A phenylalanine on a helix of ribonuclease HI from Hyphomicrobiales is the landmark of this binding site, offering a broad, nonpolar ring for a partner to rest against. The binder is a nanobody of 121 residues. Every structure and binding effect described here comes from computation, with nothing measured in the laboratory.

Target sequence: MRIVVHTDGSCLHNPGPGGWGAIVCFWDGDTLIERVELSDADLATTNNKMELSAAIVALQHIRGLPHFHPSTPITIISDSQYVVNGATTWLPNWVRNGWRSSDKKPVKNQDLWKAFEFAAAGLSLAFEWVKGHSGNPDNEAADALARATVERLLARA

Starting nanobody: QVQLVESGGGLVQAGGSLRLSCAASGFTSDVYFSHWYRQAPGKEREWVAAIYFLLNSTHYADSVKGRFTISRDNAKNTVYLQMNSLKPEDTAVYYCNVVARDSGGYASRYWGQGTQVTVSA

Predicted complex (target, then binder):
């Protein structure tokens, strides 16, 4: 079994109302065994926070599964260079240097990145960047989920 | 030592309500997220709801959306599952879990003993 996560996040006015979507797909070879949709919205957020939140919540959901084994391959597919570069390049350095950026100031969104580090610890995790709005069907599905949840939040306001 | 104590189960008529509690103790650091699961006789354990503390985000299985609400009380380190409009199909043992950092710094999953919910027709 392997797990593929499609994530997307958006934010109106940035900062402002935003939302995120995550689609967690469980594969056995070429057979889709299960598909889970996760989404939420926030009245006051940013694009980067929403993109990162999608990845965090997807991993937290996976870790809570009764029969999940950490060696299960997980791929997170994202159109966010912030999330992909952060997780693959910046995070190892931040953990090593006590969570300081290159100019020795505190890392932005440090609490979210710490939550990501916790959720990702010990997992067989890979990232794949995809170009946004390129017609990728699974990224488009995550985008649609993110937009739908923001629309529902604003309709209740 | 981490402990989870579940309570609030019982017998209720269809259409009734119950509130389950999952009280956590013994954590030395952040409790990052909690899930509720249920297991009916002869069935696999089924995910019900999740709460992600830092993000203040809640999620539900399709079968319970609009009827169940997961929440937390940070001061009491307790997670609640408010179950409304209960159906006989909701009859199960309900389990909470918490994923928290263990003494070695790794994410570890902790389970409660479960609480029985029985919904009569």
């Amino acid at each position: 079994m392997r797990i593929v996560v499609h994530t997307d996040g958006s934010c109106l006015h940035n900062p402002g109302p935003g939302g995120w979507g995550a689609i967690v797909c469980f594969w056995d070879g070429d057979t889709l065994i299960e598909r889970v949709e996760l989404s939420d919205a926030d009245l006051a957020t940013t694009n980067n926070k929403m993109e990162l939140s999608a990845a965090i919540v997807a991993l937290q959901h996976i870790r809570g599964l009764p029969h999940f084994h950490p060696s299960t391959p997980i791929t997170i597919i994202s159109d966010s260079q912030y999330v992909v570069n952060g997780a693959t390049t910046w995070l190892p350095n931040w953990v090593r240097n006590g969570w300081r950026s290159s100019d020795k100031k505190p890392v932005k969104n440090q609490d979210l990145w710490k939550a990501f580090e916790f959720a990702a610890a010990g997992l067989s995790l890979a990232f794949e960047w995809v170009k946004g709005h390129s017609g990728n069907p699974d990224n488009e599905a995550a985008d649609a989920l993110a937009r739908a949840t923001v629309e529902r939040l604003l309709a209740r306001a | 030592q981490v402990q989870l104590v579940e309570s609030g189960g019982g017998l209720v008529q269809a259409g009734g309500s119950l509130r389950l509690s999952c009280a956590a103790s013994g954590f030395t650091s952040d409790v990052y997220f909690s899930h509720w699961y249920r297991q009916a006789p002869g069935k696999e354990r089924e995910w019900v709801a999740a709460i992600y503390f830092l993000l203040n985000s809640t999620h539900y299985a399709d079968s319970v959306k609009g009827r169940f609400t997961i929440s937390r009380d940070n001061a009491k380190n307790t997670v609640y599952l408010q179950m409304n409009s209960l159906k006989p199909e909701d009859t199960a043992v309900y389990y909470c879990n918490v994923v928290a950092r263990d003494s070695g710094g790794y994410a570890s999953r902790y389970w409660g003993q479960g609480t029985q919910v029985t919904v009569s027709a």

Residues are numbered sequentially along each chain, without an antibody numbering scheme. The landmark is the target's F118, approached by the binder's CDR1 and CDR3 loops. CDR2 lies against the target helix bearing S53, I56 and V57 and the neighboring strands, while the binder's framework covers the target's H61 to P66. Each mutant is made from, and compared with, the best design so far, called the incumbent.

## Mutant 1: L55W and R101Y

Q: The binder's L55, in CDR2, packs against the target's S53 and I56. Its R101, in CDR3, forms a salt bridge with the target's E117 and touches F118. What happens when both become aromatic?

A: The mutant is much less likely to bind, by the model, and has no reliable placement on the target. Tryptophan may be too bulky, and tyrosine cannot make the salt bridge, but the two effects cannot be separated.

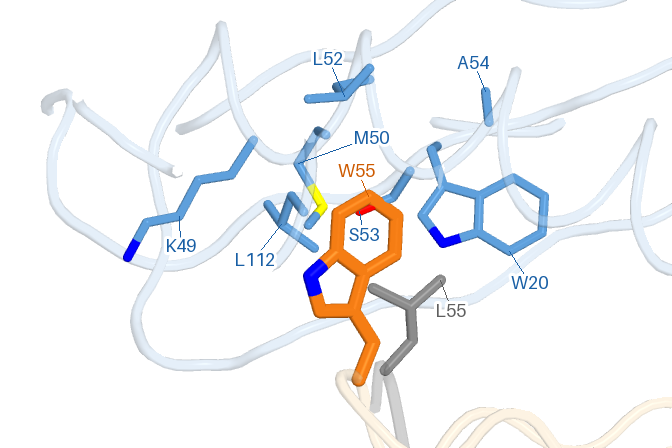
L55W, laid onto the earlier pose near the target's W20, S53 and L112, with the old side chain gray, the new one orange and target residues blue. Here and below, any dashes link polar atoms that lie close in one sampled model; only those that persist from model to model count as bonds in the text.

## Mutant 2: N97S

Q: The binder's N97, in CDR3, hydrogen-bonds to the backbone of the target's G64. How does the shorter serine compare?

A: Predicted binding is essentially unchanged, and the incumbent stays. S97 makes no consistent contact, and the binder's L55 loses touch with the target's I56. The bond to G64 appears dispensable when a small polar residue takes over.

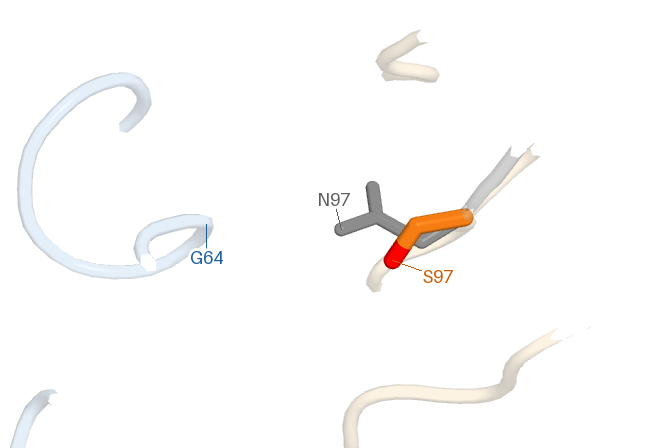
N97S beside the target's G64.

## Mutant 3: S57E and A107T

Q: The binder's S57, in CDR2, hydrogen-bonds to the target's D40, and its A107, in CDR3, rests on the target's R63 and F118. What do glutamate and threonine do here?

A: Together they are predicted to impair binding severely, and the pose becomes uncertain. Glutamate would bring a negative charge up to the acidic D40, a plausible source of repulsion, though threonine may contribute too.

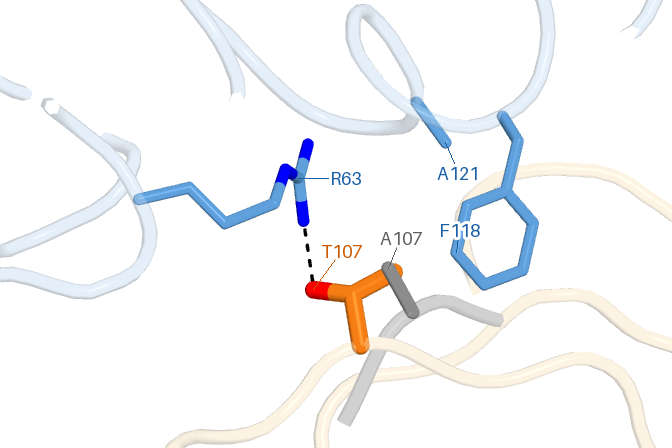
A107T with the target's R63, F118 and A121.

## Mutant 4: F33D and H35R

Q: In CDR1, the binder's F33 packs on the target's Q60, R63 and F118. Its H35 hydrogen-bonds to the backbone of the target's Q60 and touches H61 and G64. How does a pair of charged replacements fare?

A: By the model, this mutant is far less likely to bind, with no dependable pose. Burying charges is costly, and a long arginine may not fit so near the target's backbone. Either mutation could be responsible.

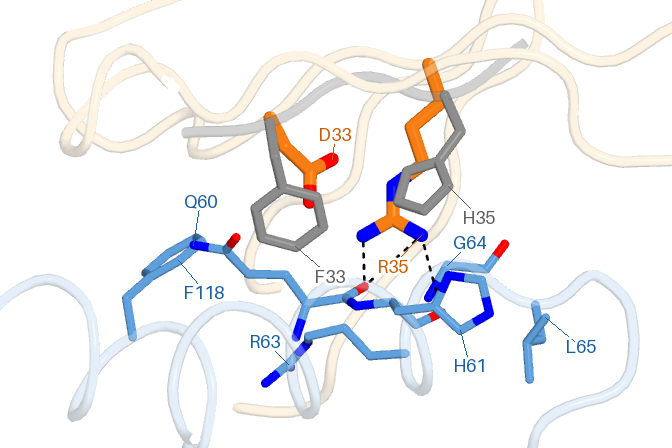
H35R and F33D among the target's Q60, H61, R63, G64 and F118.

## Mutant 5: A107S

Q: Serine adds just a hydroxyl to the binder's A107, which lies on the target's R63 and F118. Does that matter?

A: The mutation is predicted to impair binding, and the model cannot settle on a pose. A hydroxyl beside the ring of F118 probably gives up water without finding a replacement partner.

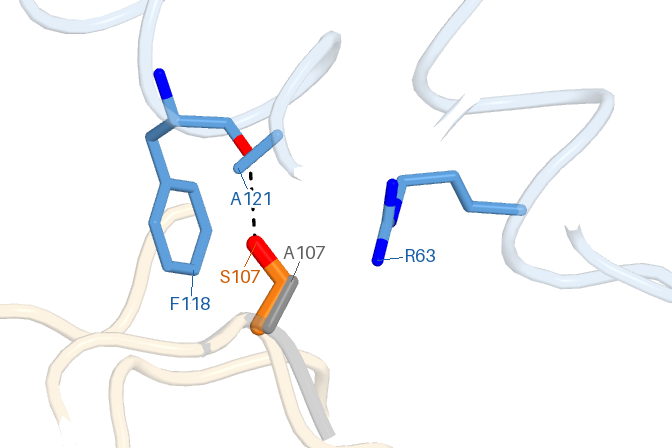
A107S next to the target's R63, F118 and A121.

## Mutant 6: Y52K and L54A

Q: In CDR2, the binder's Y52 covers the target's V57, Q60 and H61, and its L54 meets the target's D111 and L112. What follows from swapping in lysine and alanine?

A: The mutant is much less likely to bind, by the model, and no trustworthy pose emerges. Both mutations remove packing surface, and lysine adds a charge near the nonpolar V57, so the blame may be shared.

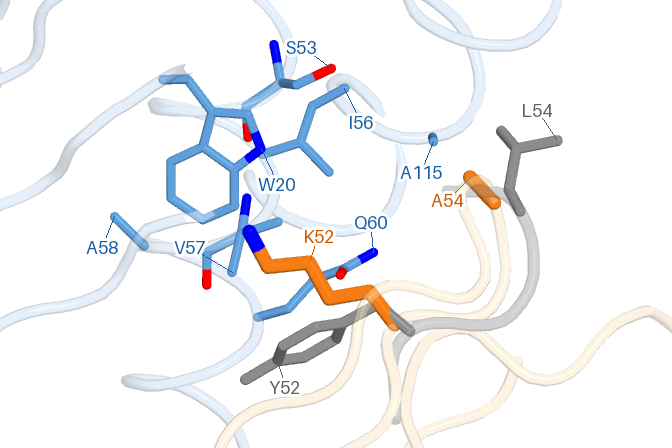
Y52K and L54A, laid onto the earlier pose near the target's I56, V57, Q60 and A115.

## Mutant 7: A107H

Q: Histidine puts a ring where the binder's A107 touches the target's R63 and F118. What is the effect?

A: The model finds this mutant less likely to bind and gives it no firm placement. Rings can stack on phenylalanine, but this one may be too large or too polar for the spot.

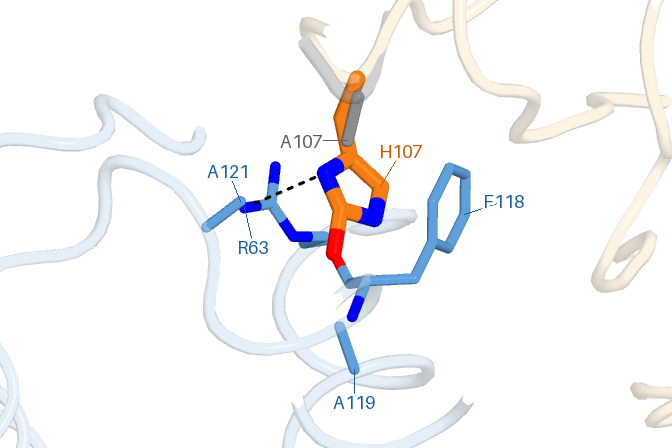
A107H near the target's R63, F118, A119 and A121.

## Mutant 8: A107P

Q: Proline closes a ring onto the backbone where the binder's A107 meets the target's R63 and F118. How does it fare?

A: A107P is predicted to improve binding greatly, and this mutant becomes the incumbent. P107 keeps both contacts and also reaches the target's A121. Unlike serine, threonine or histidine, it adds compact, purely nonpolar surface, which probably suits this patch. It may also stiffen CDR3 in a useful shape.

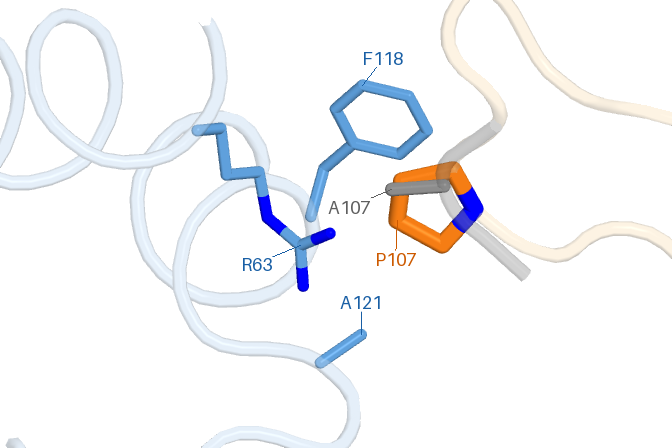
A107P against the target's R63, F118 and A121.

## Mutant 9: N97E and R101S

Q: In the incumbent, the binder's N97 bonds to the backbone of the target's G64, and its R101 leans on the target's F118. What do glutamate and serine change?

A: A large impairment of binding is predicted, with no convincing pose. Charged glutamate cannot donate a hydrogen bond to a backbone carbonyl, and serine may be too short to reach F118. Their separate costs are unknown.

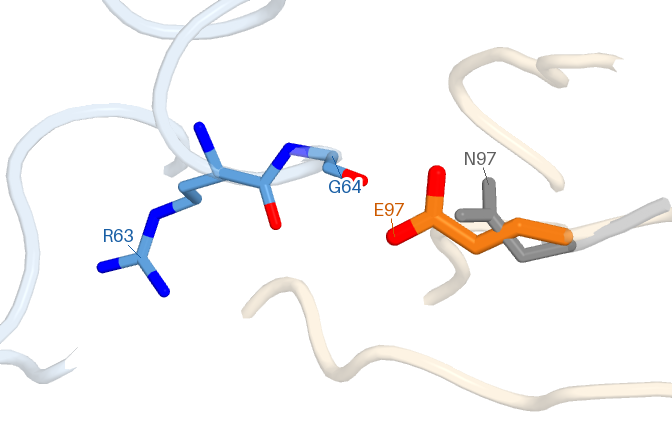
N97E, laid onto the earlier pose beside the target's R63 and G64.

## Mutant 10: L55I and S57T

Q: The binder's L55 packs on the target's S53 and I56, and its S57 bonds to the target's D40. What happens when each gives way to a beta-branched relative?

A: The mutant is more likely to bind, by the model, and takes over as incumbent. I55 keeps the old contacts and adds the target's V57 and L112, while T57 both bonds to D40 and packs against it. Elsewhere, the binder's Y52 gains a hydrogen bond to the backbone of the target's H61, though the binder's H35, H59 and R109 each give up a contact. A closer fit with the same chemistry is the likely reason, but neither mutation can claim sole credit.

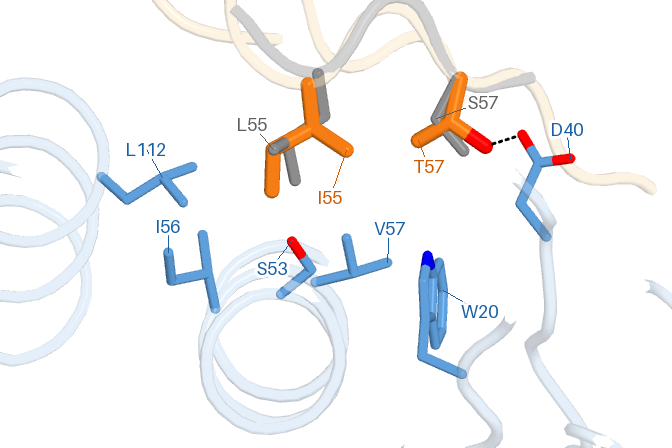
L55I and S57T with the target's D40, S53, I56, V57 and L112.

## Mutant 11: V99Q

Q: The binder's V99, in CDR3, packs on the target's F118. What does the longer, polar glutamine do?

A: It is predicted to impair binding sharply. Q99 touches both F118 and R63 of the target, but the binder's H35 and N97 lose their backbone hydrogen bonds, and its R109 leaves the target's G64. Extra reach at one position seems to unseat its neighbors.

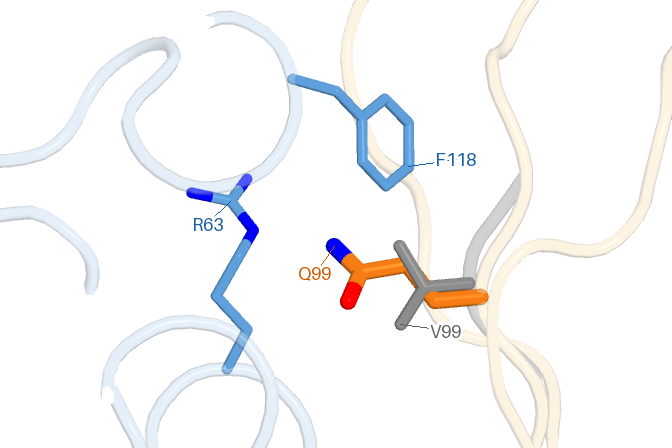
V99Q beside the target's R63 and F118.

## Mutant 12: T57N

Q: The binder's T57 bonds to and packs against the target's D40. How does asparagine, another hydrogen-bond donor, compare?

A: By the model, the mutant is far less likely to bind. N57 has no lasting contact, the binder's I55 comes away from the target's S53 and I56, and its Y52 loses the bond to the target's H61. The binder's H59 and R109 regain contacts, evidently without compensating. D40 appears to need the short reach of a serine or threonine hydroxyl.

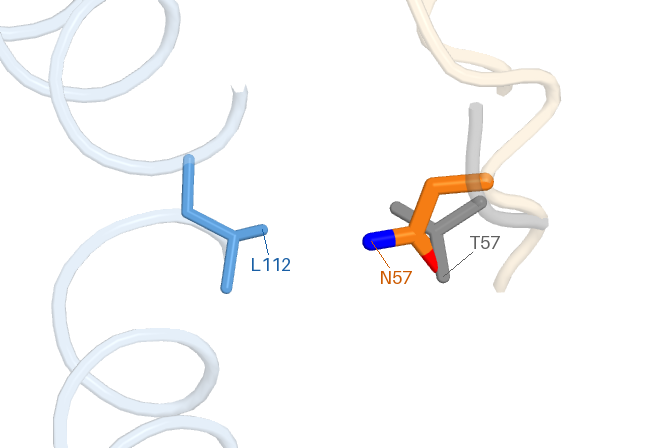
T57N, with the old binder laid onto the new pose and the target's L112 drawn.

## Mutant 13: N97G and R101D

Q: The binder's N97 bonds to the backbone of the target's G64, while its R101 here pairs with the target's E117 and touches F118. What comes of glycine and aspartate?

A: The pair is predicted to impair binding heavily, leaving the pose unresolved. Aspartate would face E117 with a like charge, and glycine may loosen the base of CDR3. Since serine is tolerated at 97, losing that hydrogen bond is unlikely to be the whole explanation.

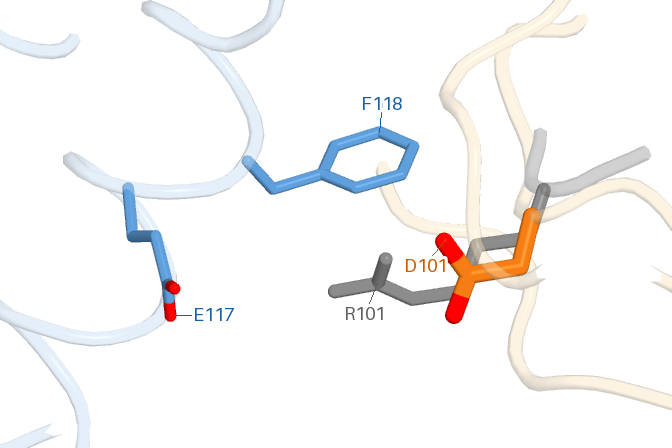
R101D near the target's E117 and F118.

## Mutant 14: Y32F and F33G

Q: The binder's Y32 rests on the target's F118, and its F33 on the target's Q60, R63 and F118. What if the first loses its hydroxyl and the second its whole side chain?

A: The model rates this mutant more likely to bind, making it the new incumbent. F32 stays on F118, and G33 makes no regular contact. The binder's framework residue E44 gains a hydrogen bond to the target's H67, while its I55 loses the target's L112. The contacts do not readily explain the gain. Removing a ring may relieve crowding, but neither mutation is tested alone.

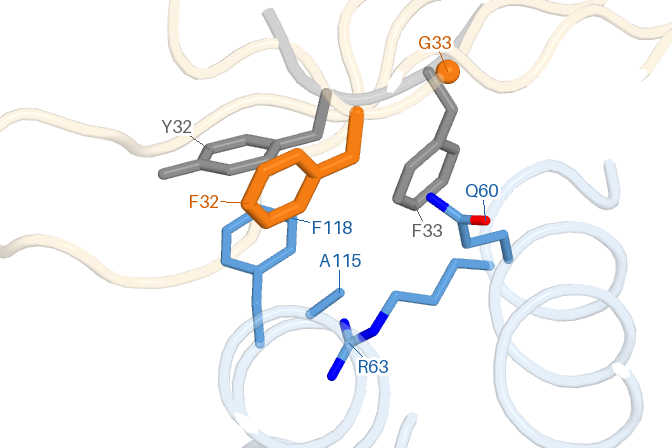
F33G and Y32F with the target's Q60, R63, A115 and F118.

## Mutant 15: N97Y

Q: Tyrosine replaces the binder's N97, which bonds to the backbone of the target's G64. What is the result?

A: Binding is predicted to be greatly impaired. Y97 packs on G64 without the hydrogen bond. The binder's H35 loses the target's Q60 and G64, and its H59 loses the target's S39, although its L54 picks up the target's A115. The large ring probably displaces H35, a problem serine would not cause.

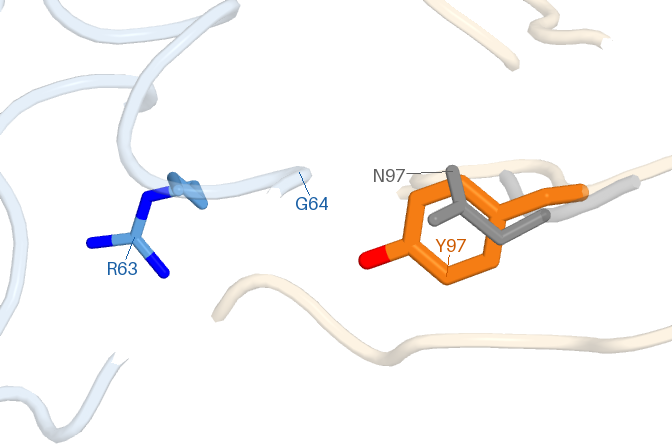
N97Y next to the target's R63 and G64.

## Mutant 16: Y52E and A100D

Q: The binder's Y52 packs on the target's V57 and Q60 and bonds to the backbone of H61. Its A100, in CDR3, only grazes the target's F118. What happens when both turn acidic?

A: The mutant is much less likely to bind, by the model, and lacks a credible pose. Like lysine earlier, glutamate trades the ring at 52 for a charge. That is a plausible cause, although both replacements come with a second mutation.

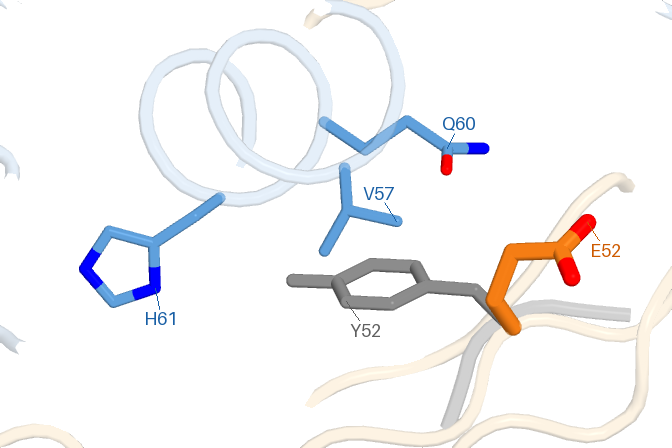
Y52E, laid onto the earlier pose by the target's V57, Q60 and H61.

## What the target asks of a binder

The best design is mutant 14, which carries Y32F, F33G, L55I, S57T and A107P. By the model it is far more likely to bind than the starting nanobody, and its interface is predicted with confidence.

Final nanobody: QVQLVESGGGLVQAGGSLRLSCAASGFTSDVFGSHWYRQAPGKEREWVAAIYFLINTTHYADSVKGRFTISRDNAKNTVYLQMNSLKPEDTAVYYCNVVARDSGGYPSRYWGQGTQVTVSA

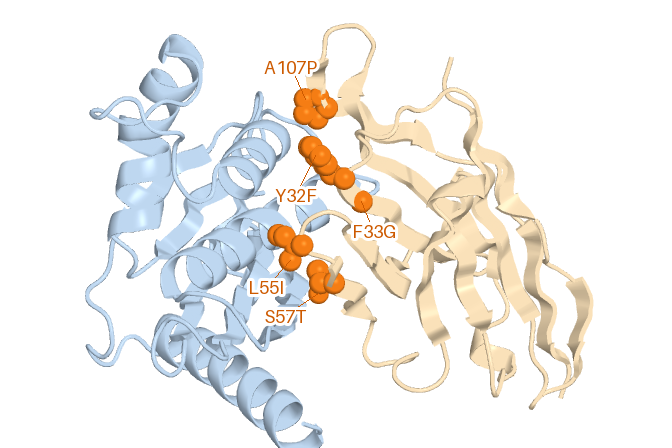
The final complex, with the target pale blue, the binder pale orange and the side chains that differ from the start as orange spheres.

Around the target's F118, R63 and A121, the predictions favor close nonpolar packing from the binder's F32, V99 and especially P107, with R101 alongside. Position 33 can do without a side chain, at least next to F32.

Along the target's S53 to H61 and the nearby D40, they favor an aromatic residue at binder position 52, branched aliphatic residues at 54 and 55, and a short hydroxyl side chain at 57, with I55 and T57 the best pairing tried.

The target's backbone from Q60 to L65 takes hydrogen bonds from the binder's H35, Y37, Y52, N97 and R109, with position 97 best kept small and polar. Other contacts persist without being tested by mutation: the binder's W47 on the target's H61, its W111 on P66, and its H59 on W20, L38 and S39.

The predictions disfavor polar replacements at binder positions 99 and 107, bulk at 97 and a longer side chain at 57. With less certainty, because the evidence comes from paired mutations, they also disfavor charges in place of the ring at 52 and acidic residues facing the target's D40 or E117.